Fitting a nanobody to an Hpt domain

The nanobody covers a helical surface on an Hpt domain-containing protein from Pacificibacter, where aromatic and other nonpolar side chains lie among charged ones. It reaches this surface with its three binding loops, CDR1, CDR2 and CDR3, and with part of its framework. All structures and effects on binding described here are computed, not measured.

Target sequence: MINKKHSQTAIEQKLAQTLERTKQRFIVDLNHKIAEIETIQILIQNETERQNALARLAFITHRFSGIAATLGLQSIGDCAAEIEQQIASFIQTPTQLSILSGRIEKLLDLMEDAIVKAL

Starting nanobody: QVQLQESGGGLVQAGGSLRLSCAASGNTSSIADMGWYRQAPGKEREFVAGIDGSRTFYADSVKGRFTISRDNAKNTVYLQMNSLKPEDTAVYYCAATLKYSPREYWGQGTQVTVSS

Modelled complex:
Amino acid sequence: MINKKHSQTAIEQKLAQTLERTKQRFIVDLNHKIAEIETIQILIQNETERQNALARLAFITHRFSGIAATLGLQSIGDCAAEIEQQIASFIQTPTQLSILSGRIEKLLDLMEDAIVKAL
Amino acid sequence: QVQLQESGGGLVQAGGSLRLSCAASGNTSSIADMGWYRQAPGKEREFVAGIDGSRTFYADSVKGRFTISRDNAKNTVYLQMNSLKPEDTAVYYCAATLKYSPREYWGQGTQVTVSS
Repeated sequence: MINKKHSQTAIEQKLAQTLERTKQRFIVDLNHKIAEIETIQILIQNETERQNALARLAFITHRFSGIAATLGLQSIGDCAAEIEQQIASFIQTPTQLSILSGRIEKLLDLMEDAIVKAL
Repeated sequence: QVQLQESGGGLVQAGGSLRLSCAASGNTSSIADMGWYRQAPGKEREFVAGIDGSRTFYADSVKGRFTISRDNAKNTVYLQMNSLKPEDTAVYYCAATLKYSPREYWGQGTQVTVSS
């Protein structure tokens, strides 16, 4: 009984340590995406470039929504899922575009906050 | 480490077709998604297509003409390019994202030239 409990506790501590290291690596690597997402935020304001930029953003946010929550970055994952869902619902109006721009700004703020907090 | 090698580029007349391949090697079990990007002279690199599991994503400019597919057994992603136009002329880059990183790994690129 005692050996099983200590062995299970040691395994749980190792998994938690591995998850934390993985989270920290993911946060450091967010720097590689901030500039790309900032560029997308500009491009969606241009009618001729909007749809290509939205396709790229849907690909990025799909990836973020699938992994960030697993790493304990729930707010980033939830924001990314909202963005992906809005793109899938088709953006037709200036109001819908304004809402999307606000969500992108929120995502960027959350990413920057995570980077700063990890320093 | 993951290495990506593109192939299948070349010169083709407008209306023609090309099939690009991107073979991944090294630590391929860590790859989550793969995609294609392109860069024309004097322009910024732009997204073309991506695949994550069975989910595919396409730039609006290539929808209906290009198809991305993946052979997981060969660790290879393909871009079937049909109805090619001169504006598709670019260096095409393969990229991969690892399961636990937003960072992309890039191939060296393959030239596609579409003549009118």

Numbering is sequential along each chain and follows no antibody scheme. Each mutant is made from, and compared with, the current lead, initially the starting nanobody.

Q: CDR3's Glu104 forms a salt bridge with target Lys33 and sits near the like-charged target Glu36. What does changing glutamate 104 to aspartate do?

A: Predicted binding stays about the same, so the change is not kept. The shorter acid retains both the salt bridge and the unfavorable neighbor.

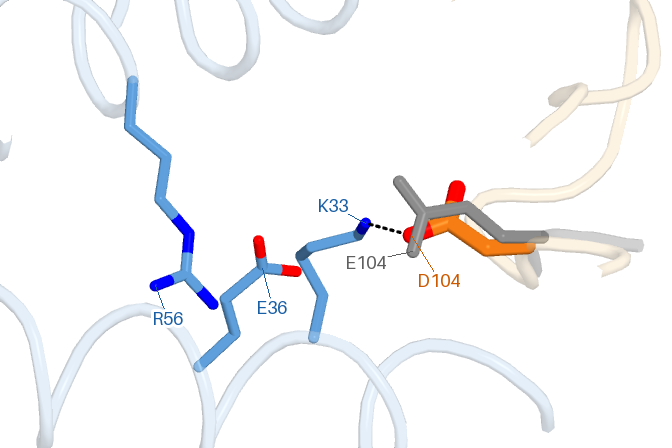
Glutamate 104 (gray, the old side chain) to aspartate (orange, the new one), with target Lys33, Glu36 and Arg56 in blue. Only one of the repeated predictions is pictured each time, with dashes for its possible hydrogen bonds; only those that persist from model to model count as bonds in the text.

Q: Pro102, also in CDR3, rests against target Phe26, Asp29, Leu30, Lys33 and Phe64. What about proline 102 to alanine?

A: Binding is predicted to hold steady, and the current lead stands. Alanine touches only Phe26 and Asp29, suggesting that proline's ring and wider reach are not essential.

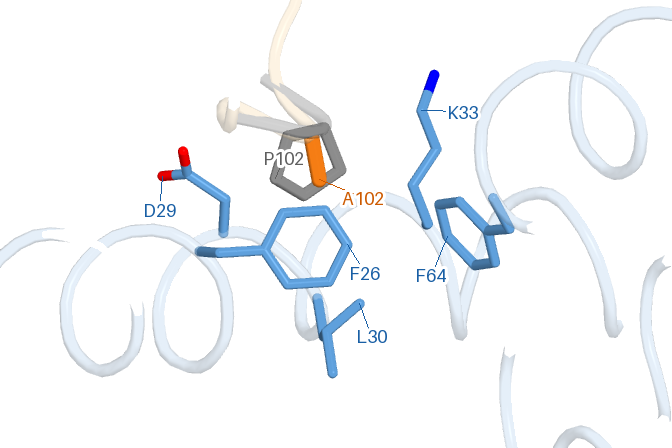
Proline 102 to alanine, beside target Phe26, Asp29, Leu30, Lys33 and Phe64.

Q: In CDR2, Asp52 lies against target His62. Does changing aspartate 52 to threonine matter?

A: It makes little difference to predicted binding and is set aside. Threonine touches target Phe59 as well as His62. Elsewhere, nanobody Arg55 gains a hydrogen bond to His62 and nanobody Tyr100 reaches target Leu71, but these extra contacts bring no evident advantage.

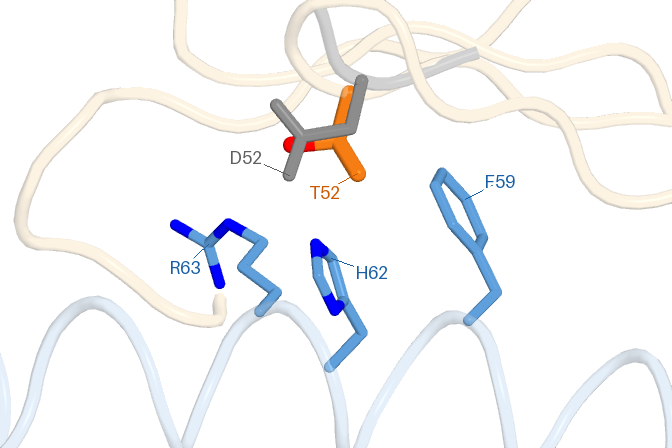
Aspartate 52 to threonine, near target Phe59, His62 and Arg63.

Q: The ring of CDR2's Phe57 meets target Ala58, Phe59 and His62. How does phenylalanine 57 to tyrosine fare?

A: The change is predicted to diminish binding and is dropped. The mutant cannot be placed reliably on the target, so its contacts are unknown. Tyrosine adds only a hydroxyl, which may be crowded here or lack a polar partner.

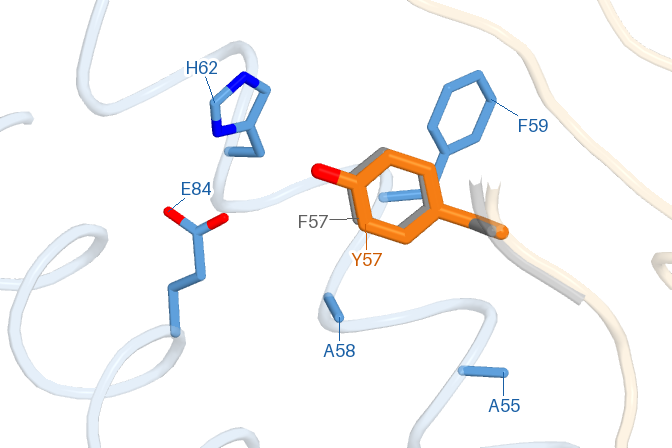
Phenylalanine 57 to tyrosine, with target Ala58, Phe59, His62 and Glu84.

Q: What happens on changing proline 102 to arginine, where CDR3 meets the target patch around Phe26, Asp29 and Lys33?

A: This is predicted to diminish binding sharply, so proline stays. No dependable bound structure emerges. Although Asp29 offers an opposite charge, arginine is probably too long for the site, and Lys33 may repel it.

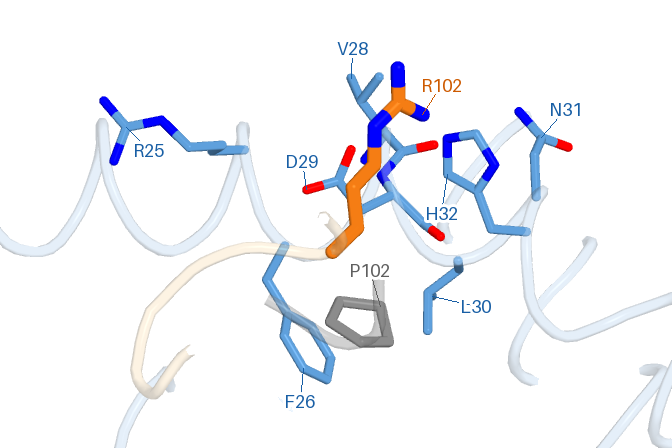
Proline 102 to arginine, overlaid on the earlier design's pose, near target Phe26, Asp29 and Leu30.

Q: CDR3's Tyr100 leans on target Thr22 and Ile67. What follows from tyrosine 100 to arginine?

A: Predicted binding falls steeply, and the mutant is discarded. Its position on the target is uncertain, but a flexible, charged side chain is plausibly a poor substitute for a ring beside nonpolar Ile67.

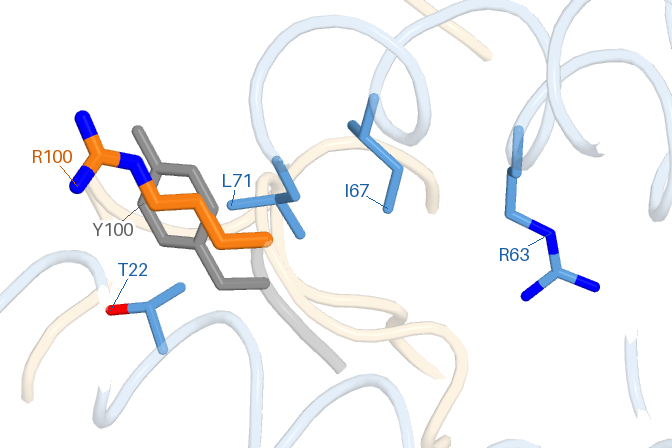
Tyrosine 100 to arginine, beside target Thr22, Arg63, Ile67 and Leu71.

Q: Where CDR2 contacts target Ala58, Phe59 and His62, what is the effect of phenylalanine 57 to leucine?

A: Leucine is predicted to diminish binding and is not adopted. There is no trustworthy structure to inspect. Leucine is hydrophobic but has no flat face, which may matter against the rings of Phe59 and His62.

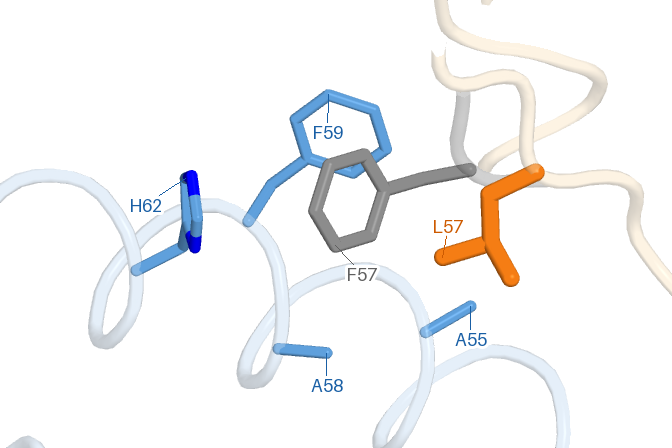
Phenylalanine 57 to leucine, near target Ala55, Ala58, Phe59 and His62.

Q: And tyrosine 100 to leucine, at CDR3's contact with target Thr22 and Ile67?

A: Tyrosine stays, because the change is predicted to diminish binding. The complex cannot be modelled with confidence. The loss is milder than with arginine, suggesting that nonpolar character helps but does not replace a broad ring.

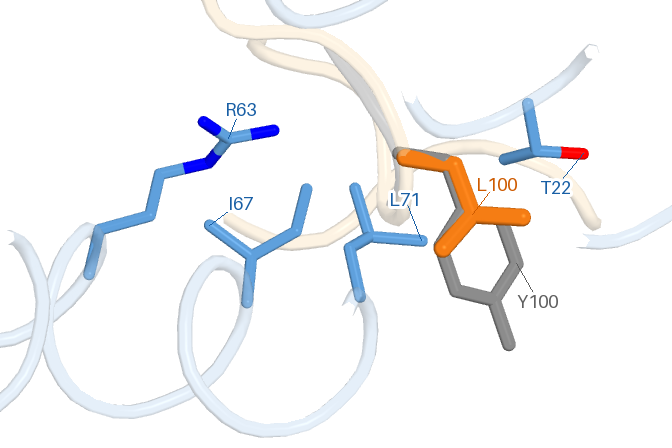
Tyrosine 100 to leucine, with target Thr22, Arg63, Ile67 and Leu71.

Q: Phenylalanine 57 to serine puts a small polar group where the CDR2 ring meets target Ala58, Phe59 and His62. What results?

A: Serine is predicted to diminish binding greatly and is rejected. No clear binding arrangement is found. Losing both the ring and its hydrophobic bulk probably leaves this patch poorly covered.

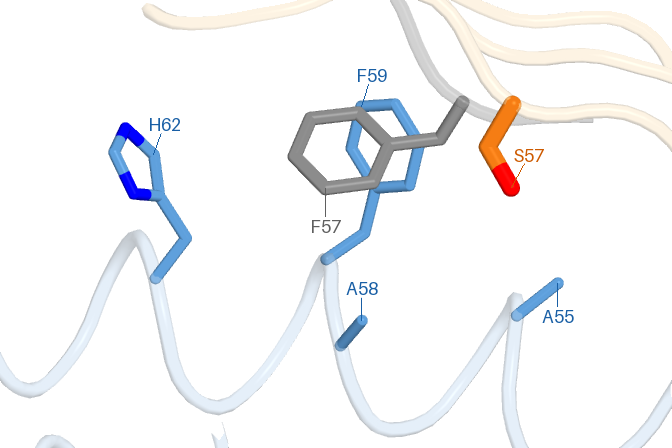
Phenylalanine 57 to serine, beside target Ala55, Ala58, Phe59 and His62.

Q: What does proline 102 to valine do at the CDR3 position touching target Phe26, Asp29, Leu30, Lys33 and Phe64?

A: It is predicted to boost binding, and this mutant becomes the current lead. Valine keeps those contacts except Leu30 and adds a backbone hydrogen bond with Lys33, while nanobody Ala59 loses touch with target Asn52. A compact branched side chain may fill the site better than alanine, without arginine's length or proline's constraint on the backbone.

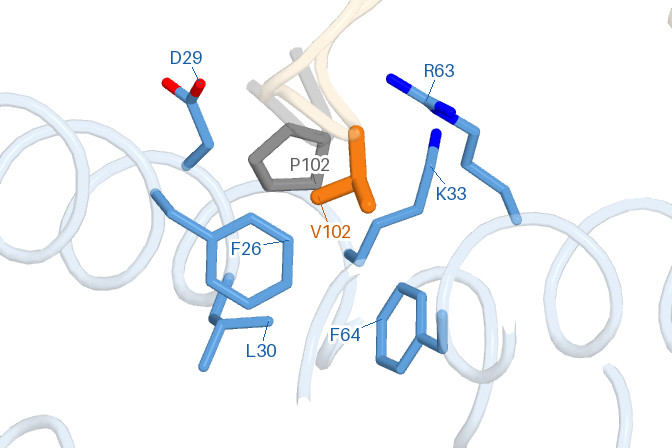
Proline 102 to valine, among target Phe26, Asp29, Leu30, Lys33 and Phe64.

Q: In the current lead, CDR3's Glu104 forms salt bridges with target Lys33 and Arg56, still close to Glu36. How does glutamate 104 to aspartate fare now?

A: This time it is predicted to diminish binding, so glutamate remains. Aspartate has the same partners, so the contacts do not explain the loss. Its shorter reach might make both bridges harder to form well.

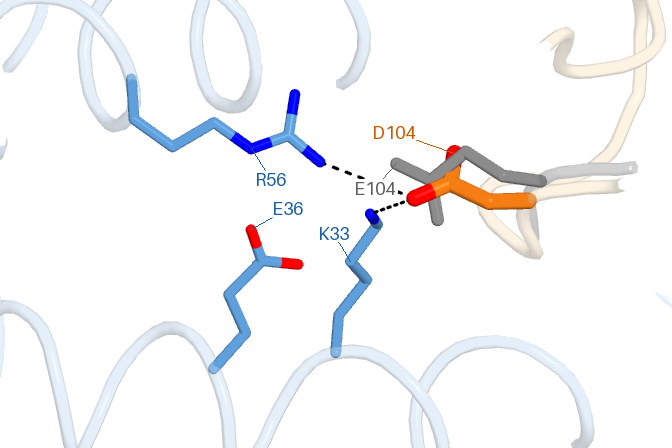
Glutamate 104 to aspartate, near target Lys33, Glu36 and Arg56.

Q: Tyrosine 100 to phenylalanine removes the hydroxyl from the CDR3 ring resting on target Thr22 and Ile67. What is the effect?

A: Predicted binding is essentially unchanged, and tyrosine is retained. Phenylalanine holds those contacts and also reaches target Leu71. Taken with the leucine and arginine mutants, this suggests that the ring matters more than the hydroxyl.

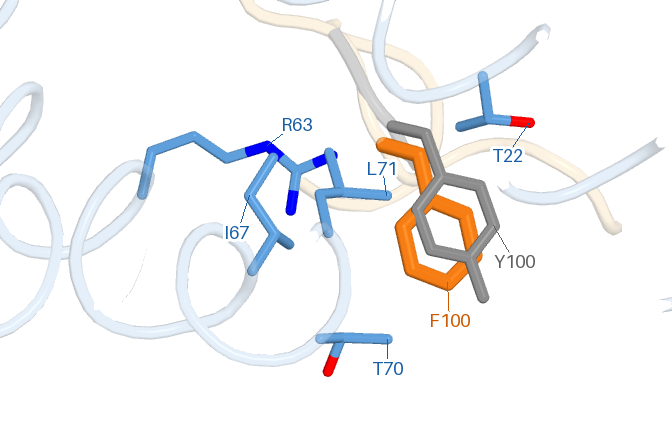
Tyrosine 100 to phenylalanine, with target Thr22, Ile67, Thr70 and Leu71.

Q: What about phenylalanine 57 to isoleucine, at CDR2's contact with target Ala58, Phe59 and His62?

A: A large drop in binding is predicted, and the current lead stands. The mutant's placement is unresolved, but a branched aliphatic side chain again seems unable to stand in for the flat ring.

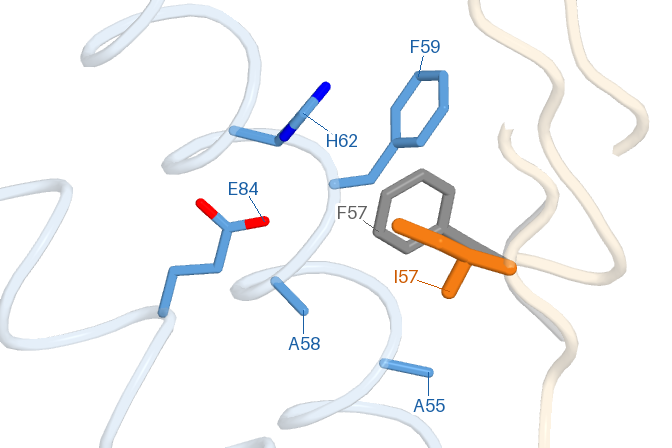
Phenylalanine 57 to isoleucine, beside target Ala58, Phe59, His62 and Glu84.

Q: CDR1's Asp33 touches target Phe59, and its initial salt bridge with target Arg63 is absent in the current lead. What does aspartate 33 to threonine do?

A: Threonine is predicted to boost binding, so it joins Val102 in the current lead. It touches the same Phe59, so no new partner accounts for the gain. An uncharged side chain with a methyl group probably suits that ring better than a carboxylate, which is costly to shield from water.

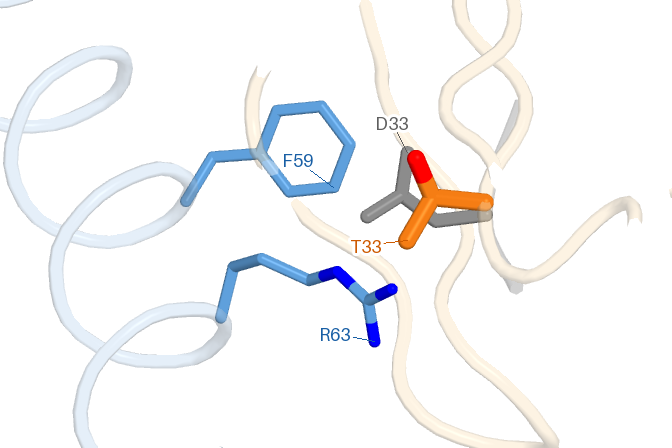
Aspartate 33 to threonine, near target Phe59 and Arg63.

Q: CDR3's Arg103 lies along target Asp29 and His32. What comes of arginine 103 to lysine?

A: The prediction is for similar binding, and arginine stays. Lysine makes the same contacts, so either long, positive side chain appears to serve.

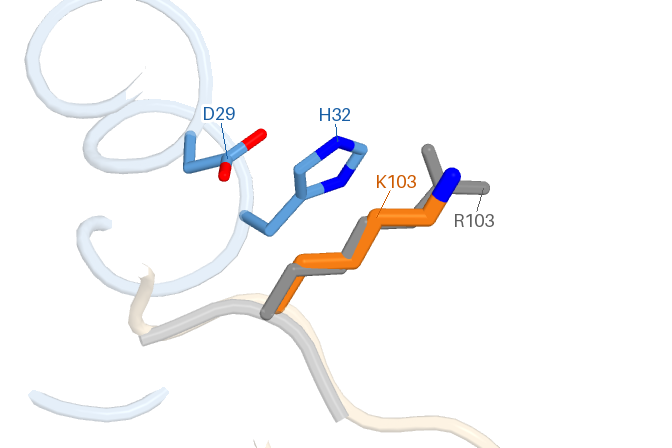
Arginine 103 to lysine, with target Asp29 and His32.

Q: With Thr33 and Val102 in the nanobody, CDR2's Phe57 still meets target Ala58, Phe59 and His62. How does phenylalanine 57 to leucine fare here?

A: It is predicted to diminish binding severely and is not kept. No reliable structure is available to explain why the penalty is larger than before, though the missing ring remains the likely cause of the loss.

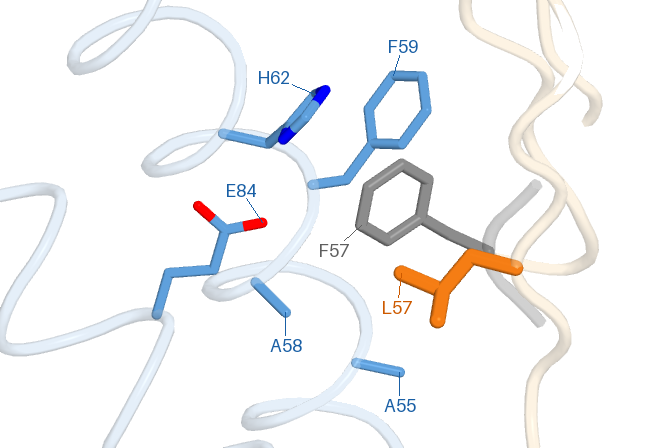
Phenylalanine 57 to leucine, beside target Ala55, Ala58, Phe59 and His62.

The best design overall carries proline 102 to valine and aspartate 33 to threonine. It is predicted to bind far better than the starting nanobody, with moderate confidence in the modelled interface.

Final nanobody: QVQLQESGGGLVQAGGSLRLSCAASGNTSSIATMGWYRQAPGKEREFVAGIDGSRTFYADSVKGRFTISRDNAKNTVYLQMNSLKPEDTAVYYCAATLKYSVREYWGQGTQVTVSS

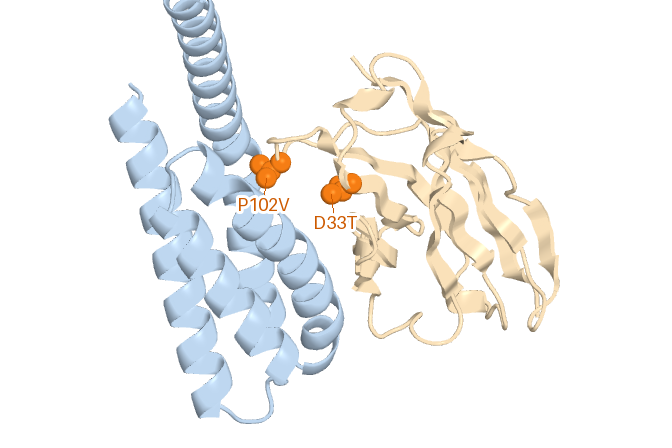
The final complex, with the target pale blue, the nanobody pale orange and its changed side chains, Thr33 and Val102, as orange spheres.

Against this target, the predictions favor aromatic rings at nanobody positions 57 and 100. Position 57, facing target Ala58, Phe59 and His62, prefers phenylalanine to every alternative tried, even tyrosine. Position 100, by target Thr22, Ile67 and Leu71, accepts tyrosine or phenylalanine. The predictions also favor compact, nonpolar valine at 102, near target Phe64, and uncharged threonine at 33, against target Phe59.

Around these, glutamate is the safer acid at nanobody position 104 for bridging target Lys33 and Arg56, while 103 takes arginine or lysine and 52 takes aspartate or threonine. The model also has nanobody Arg55 pairing with target Glu84, and framework Tyr37 and Phe47 meeting target Arg56, though no mutant tests their importance. The changes to avoid, by these predictions, are replacing either aromatic ring with an aliphatic side chain, putting serine at 57, and putting arginine at 100 or 102.